The target is large ribosomal subunit protein eL31 from the TACK group: MSAERVEAFRFRIGRLVRAKYPHKKRAARTVKLIREFVKRRIKLPEDAEIVVHPTLNEFIWSRGAKNPPRTVDVVVKVFKRKEKVRVDEREEEVERLRAVIYLAE

The starting design is an 80-residue minibinder: SPDDEQSFRDLFGDFTVEGLEIFRDVVERRRQEILDQIANGEGDRDGLEEDAAWLQRLLNKFPYFRQLVERALRERAAQQ

The two are predicted to dock like this:
């Protein structure tokens, strides 16, 4: 297994989203908030890549922009990715975290 | 739901059986921590009870998750 961490979360965001955002932006903001909540809950660094799996995105949008689900259950898989970058005329290997957020309804 | 199945297939596609067991242990420990909070009167009891119930439903899916992991392992071995 390549994953460094696997975590399960239940997010209760329907009340927050509906109180804070206009109807037509609610699904998009739900996706954005889930990414932000995952980043904070597992304490991902600012340069971590956070990817919403297509099935999760489709679930959030399944009833249109105005009516996202009020509760979203997910599993997050975090793994390290190695990148080669040039520093002072040589290649150095740096590690960057990637998290993928999967629907777990 | 078919959408849930595709999500789980993608999630577990690179797992080993050992990796799945580690994940199961994490879920079990978190559920137990929530039950301990409820017993100690900590936090929002109704929310904690809902969280513990959801984690139990996830644990109930682990025999299915194992089938997905074993299927993915067989498929990877067949590609060599």
């Amino acid at each position: 297994m390549s994953a460094e961490r696997v975590e399960a979360f239940r997010f209760r965001i329907g009340r927050l989203v509906r109180a804070k955002y206009p109807h037509k932006k609610r699904a998009a903001r739900t996706v954005k908030l889930i990414r932000e909540f995952v980043k904070r809950r597992i304490k991902l660094p600012e340069d971590a890549e956070i990817v919403v799996h297509p099935t999760l995105n489709e679930f959030i949008w399944s009833r249109g922009a105005k009516n996202p689900p009020r509760t979203v259950d997910v599993v997050v898989k975090v793994f390290k990715r190695k990148e080669k970058v040039r520093v002072d005329e040589r290649e150095e290997e740096v590690e960057r975290l990637r998290a993928v957020i999967y629907l777990a309804e | 739901s078919p959408d849930d199945e595709q999500s789980f297939r993608d999630l577990f596609g690179d797992f080993t059986v050992e990796g799945l067991e580690i994940f199961r242990d994490v879920v079990e420990r978190r559920r137990q921590e929530i039950l301990d909070q409820i017993a100690n009167g900590e936090g929002d009891r109704d929310g904690l009870e809902e969280d513990a119930a959801w984690l139990q439903r996830l644990l109930n899916k682990f025999p299915y998750f194992r089938q997905l992991v074993e299927r993915a392992l067989r498929e990877r071995a067949a590609q060599q």

The binder's first helix lies against target His53, Thr55 and the tail from Tyr102 to Glu105. The next loop and helix reach target Val6, Val75 and Lys77, while the third helix follows the target strand from Ala8 to Arg12. All structures and binding outcomes here are predicted, and none is measured. Each variant changes the best binder so far, called the baseline.

What does F15S/W54F do to binding? Loop residue Phe15 rests on target Met1 and Val6, and Trp54 in the third helix covers target Ala8, Phe9, Arg10 and Asp73.

Prediction: It greatly weakens binding. No reliable complex emerges. Both changes remove nonpolar surface, but their effects cannot be separated here.

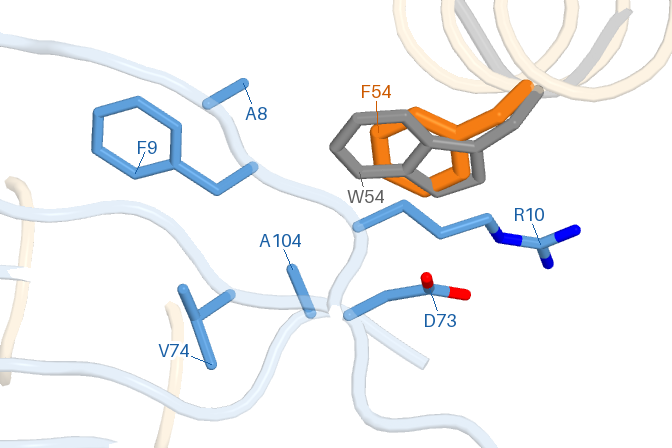
W54F overlaid on the baseline pose, old side chain gray and new orange, with target residues including Ala8, Phe9 and Arg10 in blue. Throughout, dashed lines are the polar contacts of just the one model drawn; only those that persist from model to model count as bonds in the text.

Does D51E improve binding over the baseline? Asp51, in the third helix, forms a salt bridge with target Arg12.

Prediction: No, binding declines sharply. The binder has no dependable placement. The charge is unchanged, so the acid's longer reach may matter, but the contacts do not explain so large a loss.

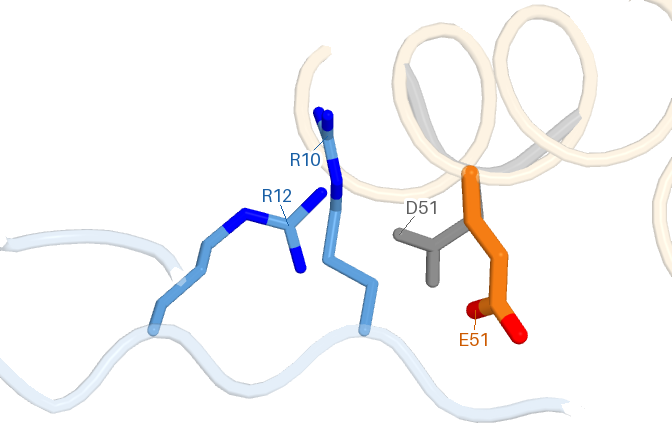
D51E overlaid on the baseline pose, with target Arg10 and Arg12.

Is D4L bad news for binding? Asp4, in the first helix, lies against target Glu105.

Prediction: No, it is very good news, and this variant becomes the baseline. Leu4 keeps that contact and adds target Leu103. It probably relieves repulsion between two acids while burying more nonpolar surface.

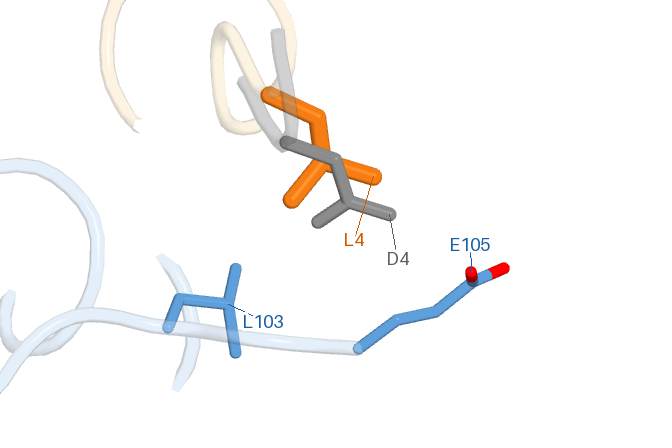
D4L with target Leu103 and Glu105.

Does F23V give better affinity than the baseline? Phe23, in the second helix, touches target Val6, Glu7 and Val75.

Prediction: No, much poorer affinity. The bound arrangement becomes uncertain. Valine is also nonpolar, but is likely too short to reach the target's valines.

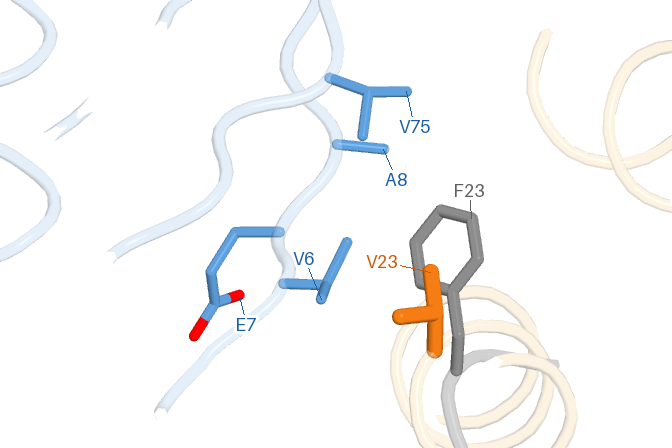
F23V overlaid on the baseline pose, with target Val6, Glu7 and Val75.

Does the F8W/G47D variant lose affinity? Phe8 in the first helix touches target Ala104, and Gly47 in the third hydrogen-bonds through its backbone to target Arg12.

Prediction: No, it gains affinity, and both changes join the baseline. Trp8 stays on target Ala104, while Asp47 keeps the backbone bond and adds packing and a salt bridge with target Arg12. Binder Trp54 also gains a hydrogen bond to the target's Ala104 backbone. The charge pair plausibly helps, though neither change is tested alone.

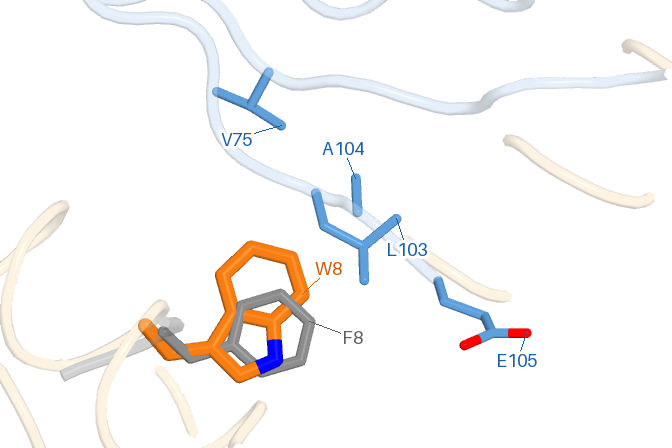
F8W with target Val75 and Ala104.

What does D14F/W54E do to binding? Loop residue Asp14 pairs with target Lys77. Trp54 covers target Ala8 to Arg10 and hydrogen-bonds to target Asp73 and Ala104.

Prediction: It weakens binding severely. No convincing complex forms. Losing a salt bridge could contribute, as could replacing a broad ring with an acid beside target Asp73.

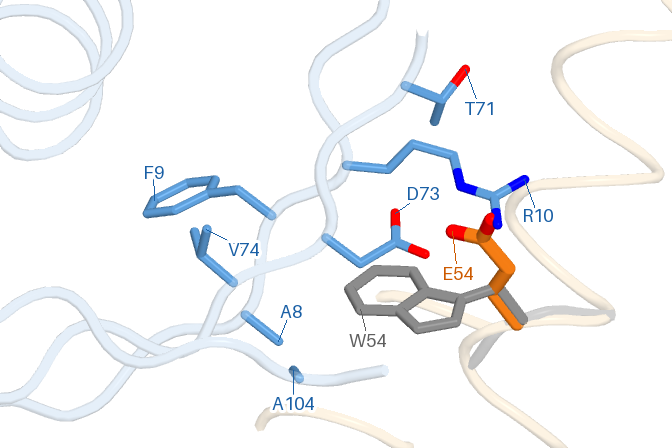
W54E overlaid on the baseline pose, with target Phe9, Arg10 and Asp73.

Does D14E/L58V bind better than the baseline? Asp14 has its salt bridge to target Lys77, while Leu58 in the third helix grazes target Ala8.

Prediction: No, binding declines steeply. Glu14 loses the bridge and only brushes target Met1, and Val58 makes no lasting contact. The loop may need the shorter acid, although shrinking binder Leu58 could also matter.

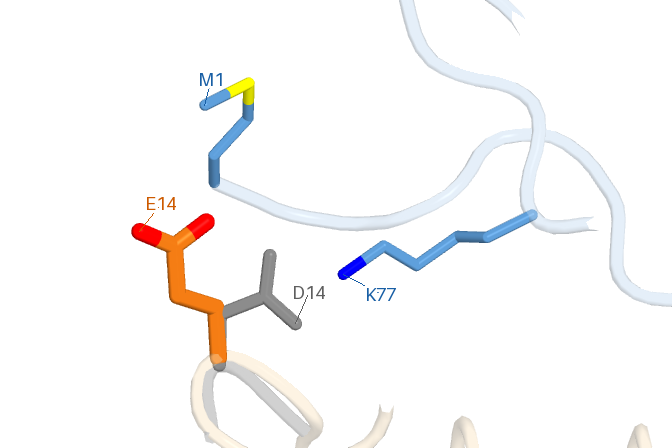
D14E with target Met1 and Lys77.

Is L11R/F15I bad news for binding? Leu11 in the first helix sits on target Val75 and Tyr102, its backbone hydrogen-bonded to target Lys77. Phe15 touches target Val6.

Prediction: Yes, very bad news. The binder finds no settled position. Arginine probably suits a nonpolar patch beside a lysine poorly, and losing the loop's ring may add to the cost.

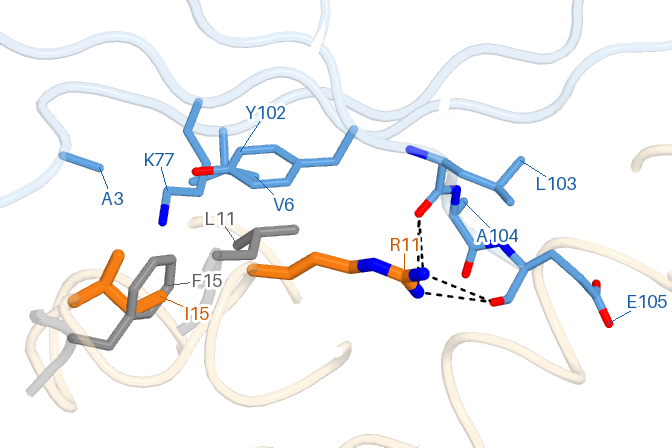
L11R/F15I with target Val6, Lys77 and Tyr102.

Does D3I/D47H give better affinity? Asp3 in the first helix skims target Thr55, and Asp47 pairs with target Arg12.

Prediction: No, about equal affinity, so the baseline stays. Ile3 settles against target Thr55 and Glu58. His47 keeps the packing and backbone bond to target Arg12 but loses the salt bridge. A gain and a loss may cancel.

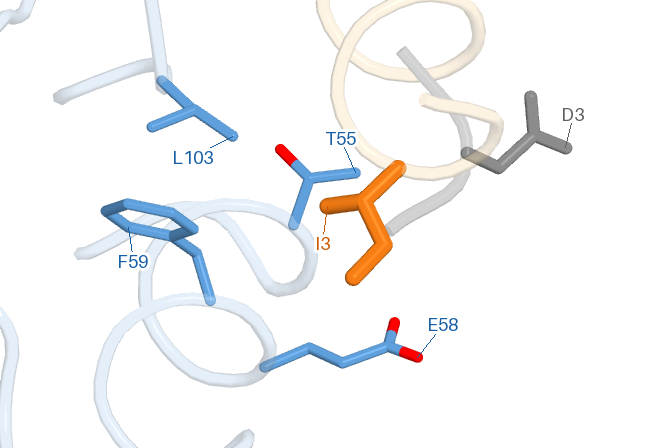
D3I with target Thr55, Glu58 and Phe59.

Does the D10F variant lose affinity? Asp10, in the first helix, touches and hydrogen-bonds to target His53.

Prediction: Yes, affinity is lost. Phe10 spreads over target His53, Thr55 and Tyr102 without the hydrogen bond. The wider contact apparently fails to repay the lost bond or the cost of fitting a bulky ring.

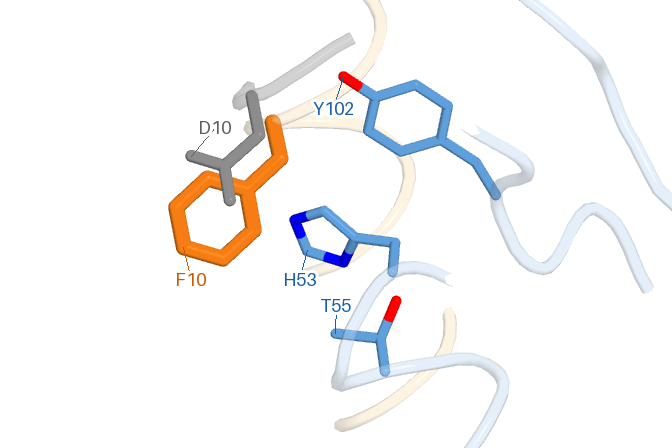
D10F with target His53, Thr55 and Tyr102.

What does L4G/D10I do to binding? Leu4 lies on target Leu103 and Glu105, and Asp10 bonds to target His53.

Prediction: Nothing notable; binding holds steady and the baseline stays. Gly4 scarcely reaches target Glu105, and Ile10 leans on target Tyr102. Unless the changes offset each other, this suggests that the bond to target His53 is dispensable and that D4L helps largely by removing an acid.

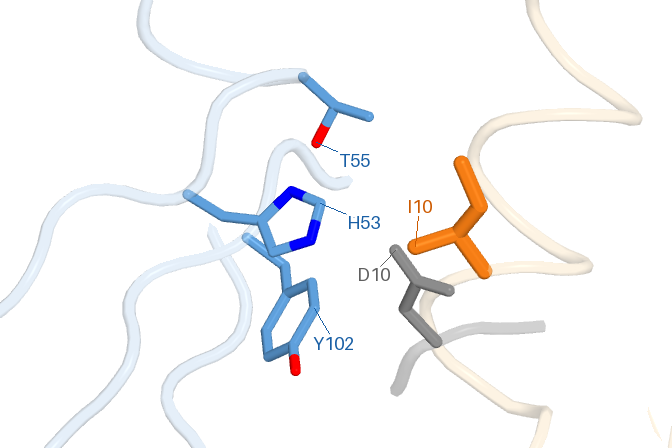
D10I with target His53, Thr55 and Tyr102.

Does P2Q/W54R improve on the baseline's binding? Pro2, at the start of the first helix, touches target Phe59. Trp54 spans target Ala8 to Arg10 and Asp73.

Prediction: No, binding declines greatly. No trustworthy pose results. Arginine may replace the ring poorly and repel target Arg10, though the proline's share is unknown.

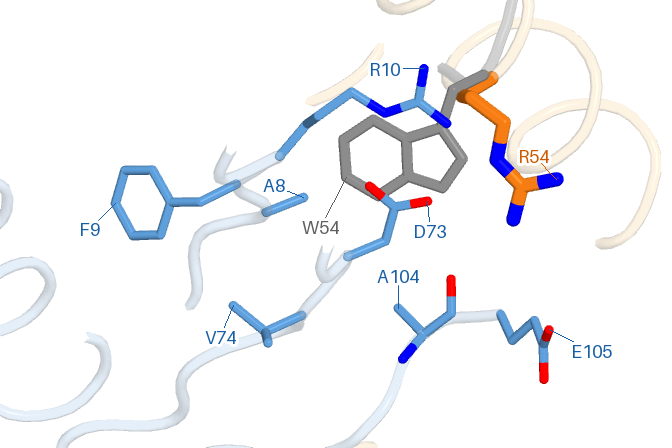
W54R overlaid on the baseline pose, with target Phe9, Arg10 and Asp73.

Is P2S/S7A bad news for binding? In the first helix, Pro2 meets target Phe59 and Ser7 meets target Thr55.

Prediction: Yes, it is bad news. Ser2 has no stable partner, and Ala7 only brushes target His53, Thr55 and Tyr102. Looser contact at either position could explain the decline.

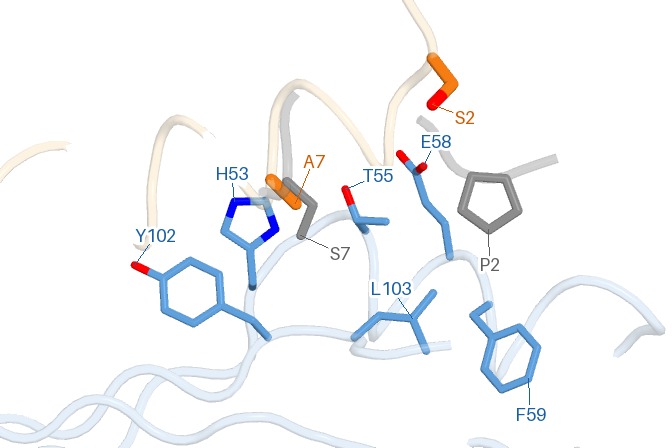
P2S/S7A with target His53, Thr55, Phe59 and Tyr102.

Does L11D/E50V give better affinity than the baseline? Leu11 covers target Val75 and Tyr102, while Glu50 in the third helix pairs with target Arg12.

Prediction: No, far poorer affinity. The complex is no longer well defined. Likely costs are a charge on a nonpolar patch and a missing salt bridge, in unknown proportions.

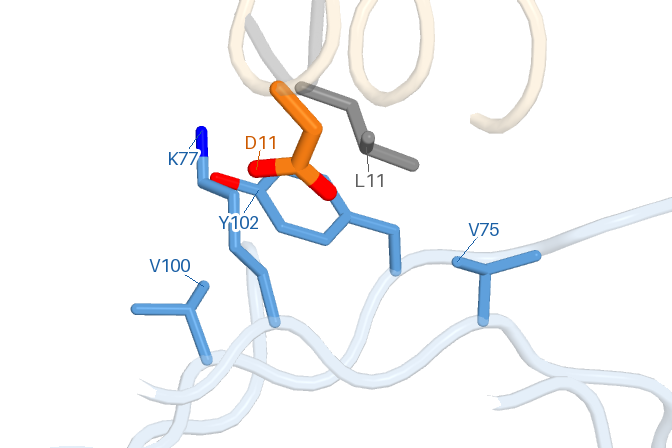
L11D overlaid on the baseline pose, with target Val75, Lys77 and Tyr102.

Does the D3L/L11F variant lose affinity? Asp3 hardly reaches target Thr55, and Leu11 rests on target Val75 and Tyr102.

Prediction: No, it gains affinity, and both changes enter the baseline. Leu3 nestles against target Thr55, Glu58, Phe59 and Leu103. Phe11 keeps the old contacts and also presses on target Lys77. Fuller nonpolar packing and one less acid near target Glu58 probably help, though neither change can be credited alone.

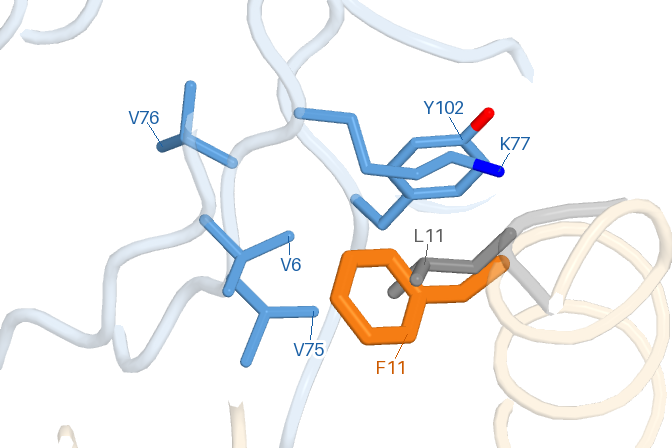
L11F with target Val75, Lys77 and Tyr102.

What does Q6R/W54F do to binding? Gln6 in the first helix touches target Thr55. Trp54 covers target Ala8 to Arg10 and Asp73, and now hydrogen-bonds to target Glu105.

Prediction: Binding holds steady, and neither change is kept. Arg6 adds a salt bridge to target Glu58, while Phe54 covers much the same surface without the hydrogen bond. This casts suspicion on F15S in the first variant, although the baseline differs and binder Arg6 may be compensating.

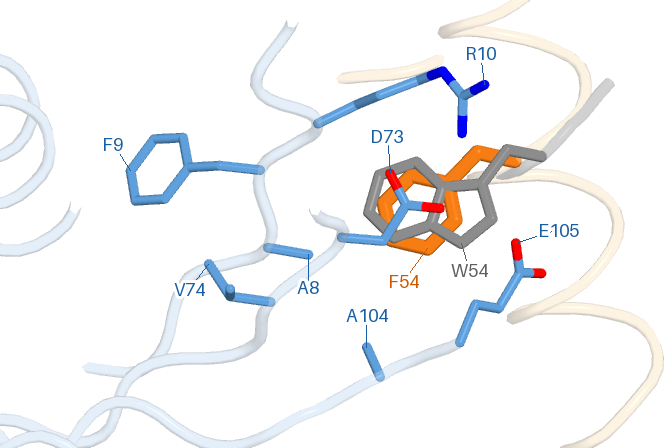
W54F with target Phe9, Arg10, Asp73 and Glu105.

Does D51Y improve binding over the baseline? Asp51 still forms its salt bridge with target Arg12.

Prediction: No, binding is on a par, and the baseline stays. Tyr51 lies on target Phe9 and Arg10 and hydrogen-bonds to the latter's backbone, while binder Glu50 gains a salt bridge to that arginine. These may balance the contacts lost with target Arg12.

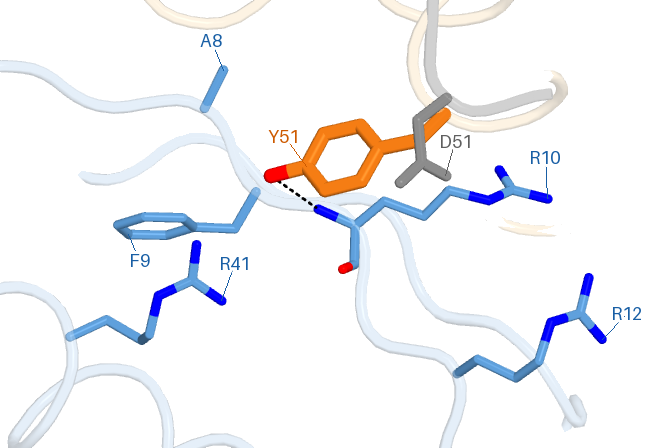
D51Y with target Phe9, Arg10 and Arg12.

Is D51L bad news for binding? It replaces the same partner of target Arg12 with a nonpolar side chain.

Prediction: No, neither good nor bad, so Asp51 stays. Leu51 touches target Arg10 instead. This salt bridge seems dispensable here, which leaves the large predicted loss with D51E, on an earlier baseline, unexplained.

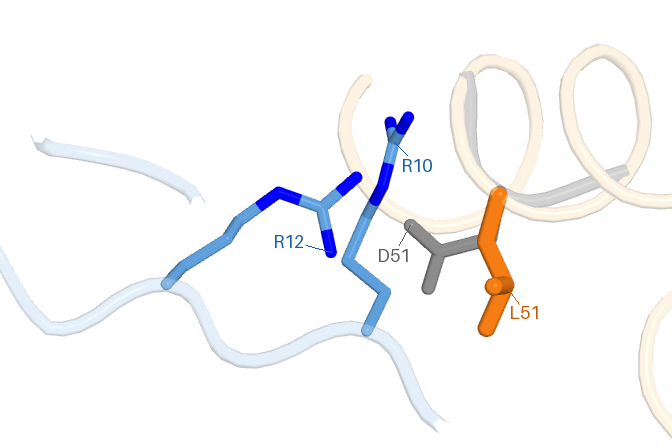
D51L with target Arg10 and Arg12.

The best design carries D3L/D4L/F8W/L11F/G47D and is predicted to bind far better than the start: SPLLEQSWRDFFGDFTVEGLEIFRDVVERRRQEILDQIANGEGDRDDLEEDAAWLQRLLNKFPYFRQLVERALRERAAQQ

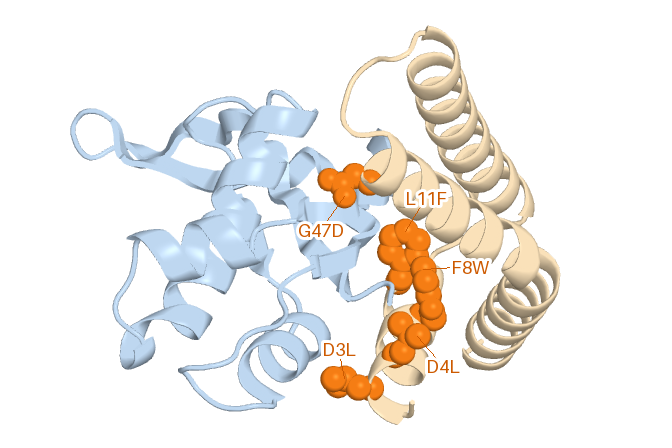
The final complex, target pale blue and binder pale orange, with side chains that differ from the start as orange spheres.

The predictions favor a nonpolar face on the binder's first helix: Leu3 and Leu4 around target Leu103, Trp8 on target Ala104, and Phe11 on target Val75 and Tyr102. Of these changes, only D4L is tested alone. They also favor rings at binder position 23 and, on evidence from paired changes, at 15 and 54.

Around this core, the favored binder has Asp14 facing target Lys77, and Asp47 and Glu50 facing target Arg12, while position 51 accepts aspartate, tyrosine or leucine. The predictions argue against aspartate at binder position 4, phenylalanine at 10, valine at 23 and glutamate at 51. Less directly, they discourage charges at 11 or 54, and replacing Pro2 and Ser7 together.